Researcher: The target is a bacterial four helix bundle protein: MHQNLHAWQLSMDLAVEIYRLTERFPSGELYGLKAQMRRAAVSVPSNIAEGAGRASKAEFKRFIAIACGSLSELETQLLLSQRLNFLRDIDEPLKTIRSIFNLLSGLRNSLN

The starting design is a 71-residue minibinder: MSEEELSEEEKEELREELEEEVEEAKEAIREGKDPEKAAYKAMAQIAKYMLKIGDVELASKYEDEIIEELQ

The two are predicted to dock like this:
Amino acid sequence: MHQNLHAWQLSMDLAVEIYRLTERFPSGELYGLKAQMRRAAVSVPSNIAEGAGRASKAEFKRFIAIACGSLSELETQLLLSQRLNFLRDIDEPLKTIRSIFNLLSGLRNSLN
Amino acid sequence: MSEEELSEEEKEELREELEEEVEEAKEAIREGKDPEKAAYKAMAQIAKYMLKIGDVELASKYEDEIIEELQ
Repeated sequence: MHQNLHAWQLSMDLAVEIYRLTERFPSGELYGLKAQMRRAAVSVPSNIAEGAGRASKAEFKRFIAIACGSLSELETQLLLSQRLNFLRDIDEPLKTIRSIFNLLSGLRNSLN
Repeated sequence: MSEEELSEEEKEELREELEEEVEEAKEAIREGKDPEKAAYKAMAQIAKYMLKIGDVELASKYEDEIIEELQ
């Protein structure tokens, strides 16, 4: 209900921010960090929405787990971007990632 | 280049498909026909089309429309 919507909204905000943050990354080949980060970022809200639309609690929990995996991947990619000097300040997106993790953990627990 | 190979016509077709799905969802929400399910179905499509087209502004616009309808 409100928790599902809040998690989705925040994850969409994160994806929008990732697109903005990666705009000046070296565009490159198929395997560039820019493309990988954008894919991981969009996967989060996509899986939250997909799971929330299912009738089964078991299915919803599975989609939440996938979304959490994408968040972990994105977190690592943000840290890498900073170490590569593609980004200087990643505090805000990391804080957003942590907030989404907390919301998804609460949702997963509520489905028991 | 063109590994993704979406032409402008293909992108326009996807935009039209998304618009139709968002309007269907808004109508279902207004009618009370399982409004949360309709909204989440549209939200999943918004995210998927954002990835395919890369149109962040359009995705944000439709997100706002779905949320307003749920109020």

How does it sit?

Modeller: The binder's second helix lays Y40, M43, A47, M50 and L51 across two target stretches, roughly L5 to Y19 and R39 to A52. Its third helix adds V56, E63 and I67. All structures and outcomes here come from computed predictions, not measurements.

Researcher: Binder Y40 hydrogen-bonds to the backbone of target M1 and L5 and rests against N4 and A52. Gain, loss or no change from Y40H?

Modeller: A predicted loss. Histidine touches target M1 and A52 without those hydrogen bonds, probably because it is too short.

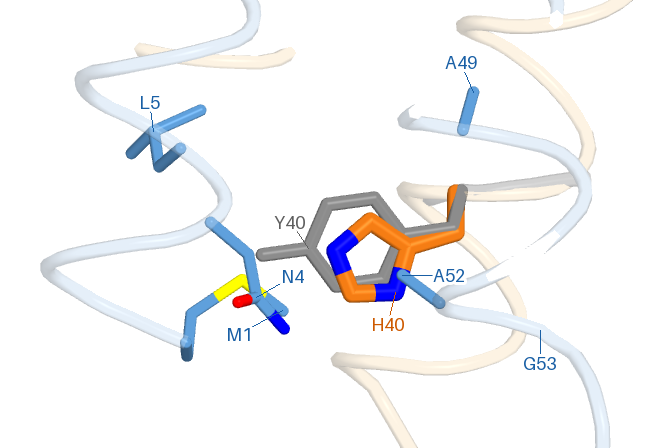
Y40H near target M1, L5 and A52, with the old side chain gray, the new one orange and target residues blue. Only one of the repeated predictions is pictured each time, with dashes for its possible hydrogen bonds; the text counts only contacts that most of the models share.

Researcher: Binder K37, in helix 2, grazes target G53. Is K37R a gain, a loss or neutral for binding?

Modeller: Neutral in the prediction, so lysine stays. Arginine hydrogen-bonds to the target G53 backbone, and the binder's M50 backbone bonds to target Y19, but these bonds may merely replace ones to water.

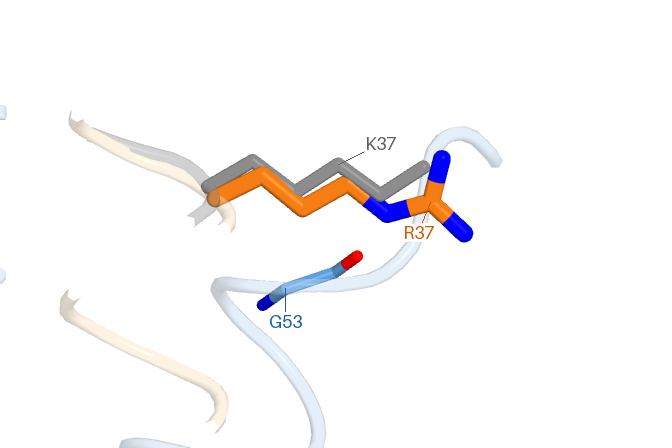
K37R beside target G53.

Researcher: Binder L51 contacts target R39 and V42, and binder I67 contacts target L5 and Q9. Does L51E with I67A enhance affinity over the starting design?

Modeller: No, predicted affinity falls sharply, with no reliable placement of the binder. Both mutations remove hydrophobic surface, and either could be responsible.

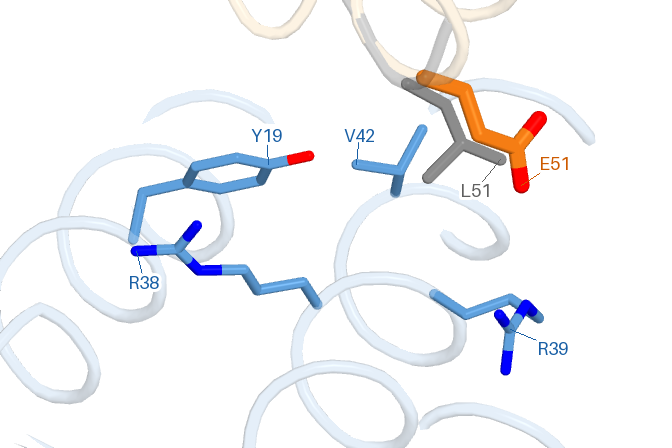
L51E, overlaid on the earlier pose, near target R39 and V42.

Researcher: Binder E5, in a loop, has no lasting target contact, while Y40 has its bonds to the target backbone. Gain, loss or no change from E5D with Y40W?

Modeller: A predicted gain, and this becomes the working design. Tryptophan gives up the hydrogen bonds but spreads over target N4, L5, W8, A49, A52 and G53. Binder A44 meets target E50, while binder E63 leaves target M12 and the like-charged D13. A broad ring bridging both target helices is the likely cause, though D5, still out of contact, is not tested separately.

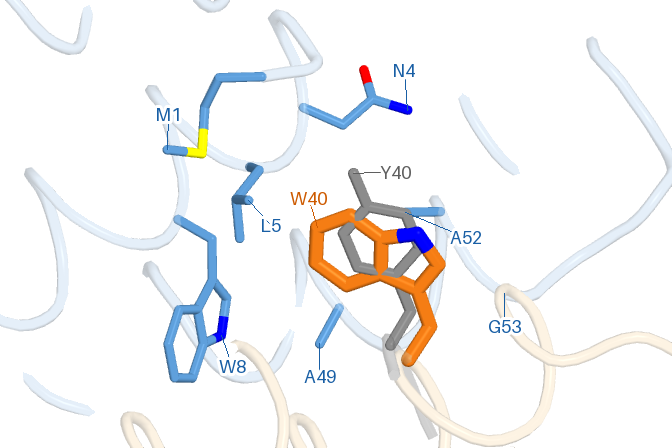
Y40W among target L5, W8, A49 and A52.

Researcher: Binder E36 now lacks a steady partner, E63 touches target W8, and I67 touches target L5 and Q9. How would you label E36K, E63L and I67L together?

Modeller: A large predicted loss. No dependable complex emerges, so contacts cannot apportion the blame.

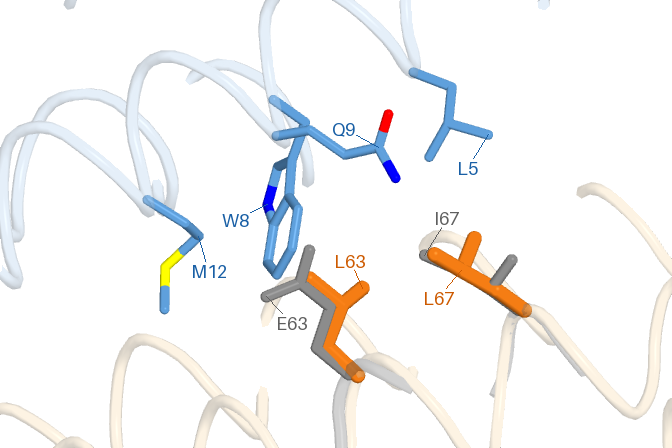
I67L and E63L near target L5, W8, Q9 and M12.

Researcher: Binder W40 bridges the target helices, L51 meets target R39 and V42, and E63 meets target W8. Do W40F, L51M and E63L enhance affinity?

Modeller: No, it is predicted to be greatly diminished, and the binder's position is uncertain. The smaller ring may cover too little, but no mutation is isolated.

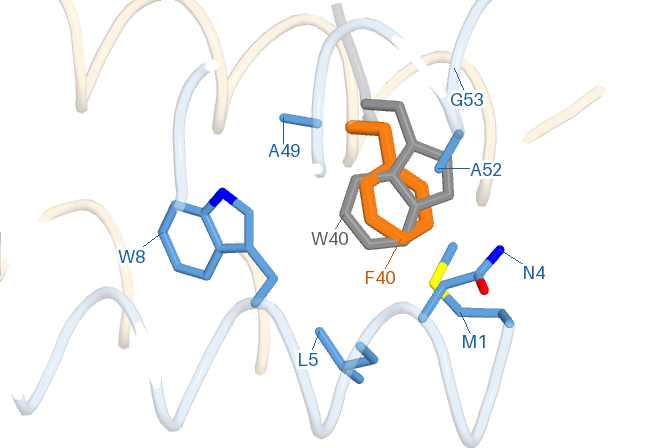
W40F near target L5, W8 and A52.

Researcher: Binder A47 sits against target S46. Gain, loss or no change from A47S?

Modeller: A large predicted loss, without a trustworthy arrangement. Serine may bury a hydroxyl while adding no nonpolar contact to pay for it.

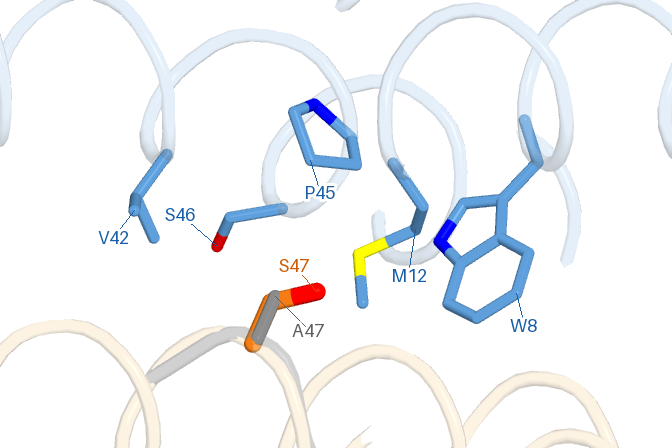
A47S, overlaid on the earlier pose, near target P45 and S46.

Researcher: Binder G54, in a loop, brushes target Y19, and I67 still meets target L5 and Q9. Is G54L with I67A a gain, a loss or neutral?

Modeller: A predicted loss. Leucine settles against target Y19, but alanine loses its hold and binder A44 leaves target E50. The cost could lie in those lost contacts or in replacing a flexible loop glycine.

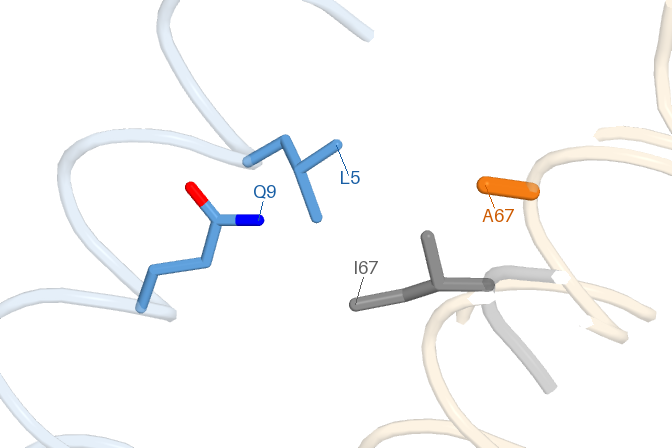
I67A near target L5 and Q9.

Researcher: Binder W40 covers the patch around target W8 and A52. Does W40N improve affinity?

Modeller: No, expected affinity drops steeply, and the binder finds no clear seat. A small polar amide presumably cannot replace the ring's surface.

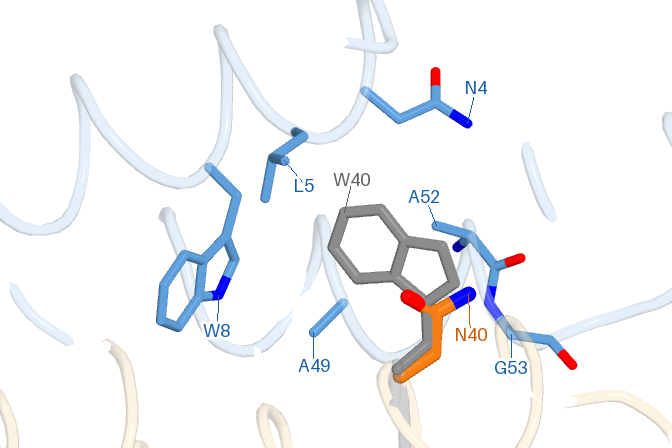
W40N, overlaid on the earlier pose, near target W8 and A52.

Researcher: Binder L51 lies against target R39 and V42. Gain, loss or no change from L51V?

Modeller: A predicted loss. Valine keeps target V42 but misses R39, suggesting that leucine's reach matters.

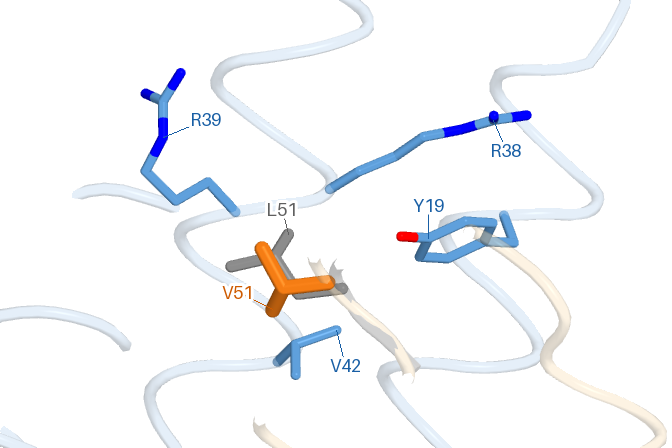
L51V near target R39 and V42.

Researcher: Binder K48 skims target S46 and E50, and W40 still spans both target helices. How would you label W40N with K48R?

Modeller: A large predicted loss, with no convincing complex. W40N does that alone, so this says little about arginine.

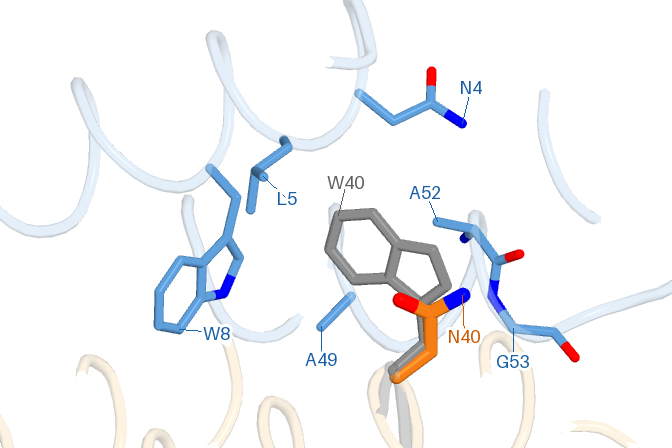
W40N, overlaid on the earlier pose, beside target L5, W8 and A49.

Researcher: Binder E63 rests on target W8. Does E63S enhance affinity over the working design?

Modeller: Yes, predicted affinity rises, and serine is kept. It still touches target W8, so the contacts do not explain the gain. A small uncharged group may be cheaper to hold beside that ring than a carboxylate.

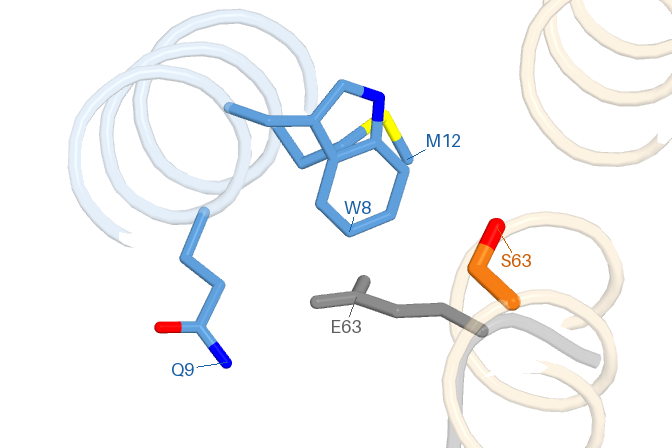
E63S near target W8, Q9 and M12.

Researcher: Binder I67 now contacts target L5 and W8. Gain, loss or no change from I67S?

Modeller: Essentially no predicted change, so isoleucine stays. Serine only grazes target L5 and Q9, but binder M43 picks up target L5, and binder M50 picks up target A15 and V16, perhaps compensating.

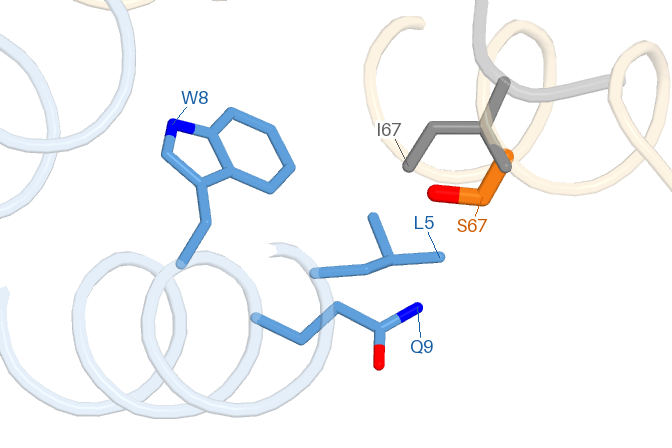
I67S near target L5, W8 and Q9.

Researcher: Binder A47 still touches target S46. Is A47T a gain, a loss or neutral?

Modeller: A predicted gain, carried forward. Threonine fits against target P45 and S46 and hydrogen-bonds to S46, while binder M50 gains target Y19. Its extra methyl probably supplies packing and orients the hydroxyl in a way serine could not, although serine was tried before E63S.

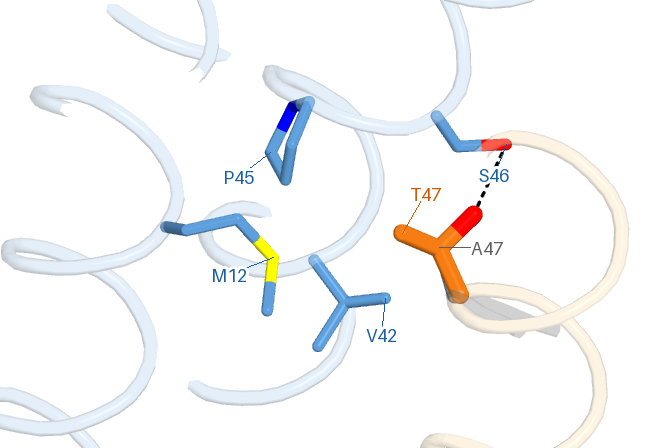
A47T near target V42, P45 and S46.

Researcher: Binder L14 in helix 1, D34 in a loop and L58 in helix 3 make no lasting target contact. Do L14K, D34G and L58G enhance affinity?

Modeller: Yes, modelled affinity improves, and all three join the working design. None engages the target itself. Binder M43 gains target L5 and binder T47 gains target W8, while binder A44 loses target A49 and binder I67 loses target W8. The helices may settle differently, but the cause is unclear.

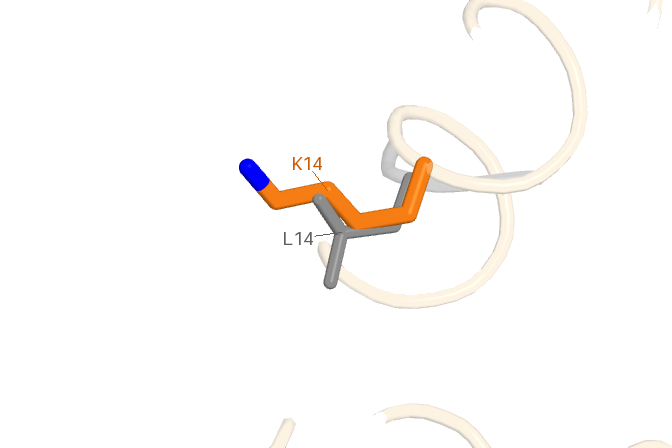
L14K, with no target residue close enough to draw.

Researcher: Binder I67 is back against target L5 and Q9. Gain, loss or no change from I67L?

Modeller: A predicted loss. Leucine keeps those partners, but binder T47 loses target W8. Since serine was tolerated earlier, leucine's shape may disturb neighbouring packing.

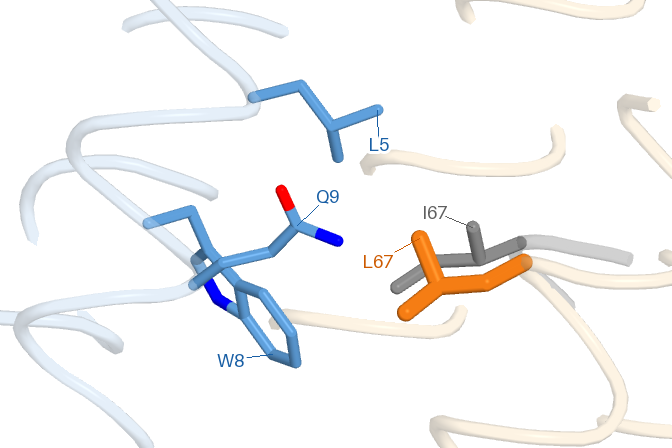
I67L near target L5, W8 and Q9.

Researcher: Binder T47 touches target W8 and P45 and bonds to S46. Binder M50 covers target M12, A15, V16 and Y19, and binder S60 brushes target M12 and V16. How would you label T47A, M50L and S60L together?

Modeller: A large predicted loss, with the binding mode unresolved. Alanine removes threonine's hydrogen bond, and the leucines may crowd target M12 and V16, but their effects cannot be separated.

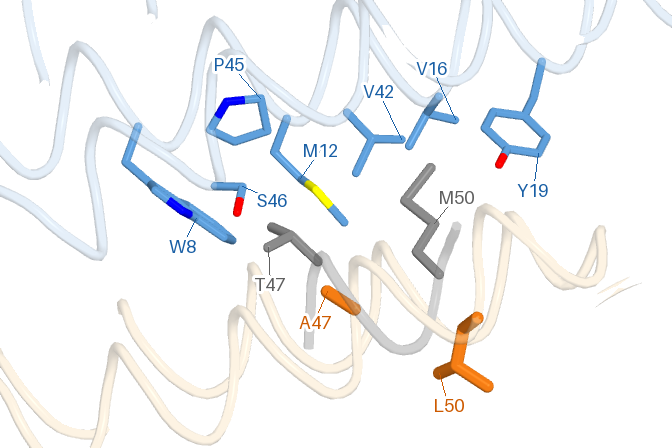
T47A and M50L, overlaid on the earlier pose, near target M12, V16, Y19 and S46.

Researcher: Binder E36, in helix 2, now leans on target M1. Does E36D enhance affinity?

Modeller: No, computed affinity is greatly diminished. Aspartate loses that contact, and binder M50 loses target V16. Shorter reach may contribute, though these changes hardly explain so large a drop.

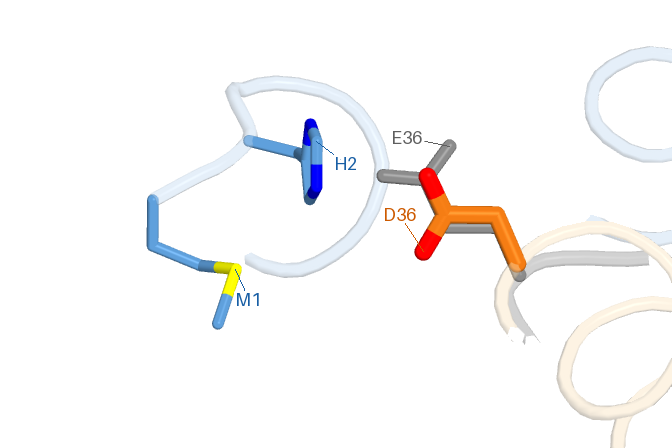
E36D near target M1 and H2.

Researcher: Which design comes out best?

Modeller: The one carrying E5D, L14K, D34G, Y40W, A47T, L58G and E63S: MSEEDLSEEEKEEKREELEEEVEEAKEAIREGKGPEKAAWKAMAQITKYMLKIGDVEGASKYSDEIIEELQ

It is predicted to bind far better than the start. Its confidently modelled interface includes salt bridges from binder E3 to target R38 and from binder K48 to target E50.

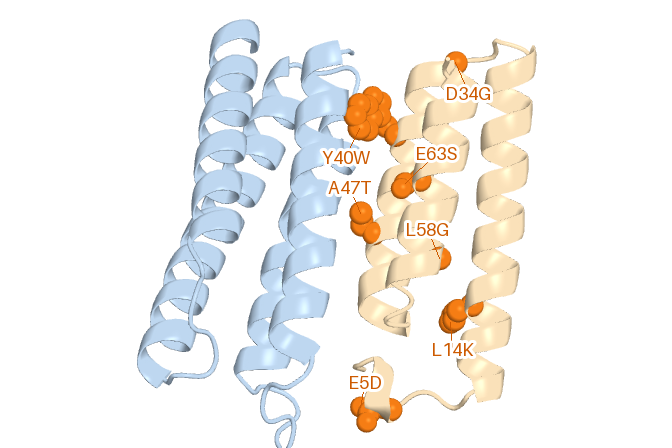
The final complex, with the target pale blue, the binder pale orange and side chains that differ from the start as orange spheres.

Researcher: What does this target want from a binder?

Modeller: The predictions favor a mostly nonpolar helix 2 face spanning both target helices. On the binder, that means a broad tryptophan at 40, threonine at 47 to pack and hydrogen-bond at target S46, and leucine at 51 to reach target R39 and V42. Binder M50 covers the target patch from M12 to Y19, though it is never changed alone. They also favor serine over glutamate at binder 63 and glutamate over aspartate at 36, while 67 accepts isoleucine or serine. They argue against histidine or asparagine at 40, serine at 47, valine at 51 and leucine at 67.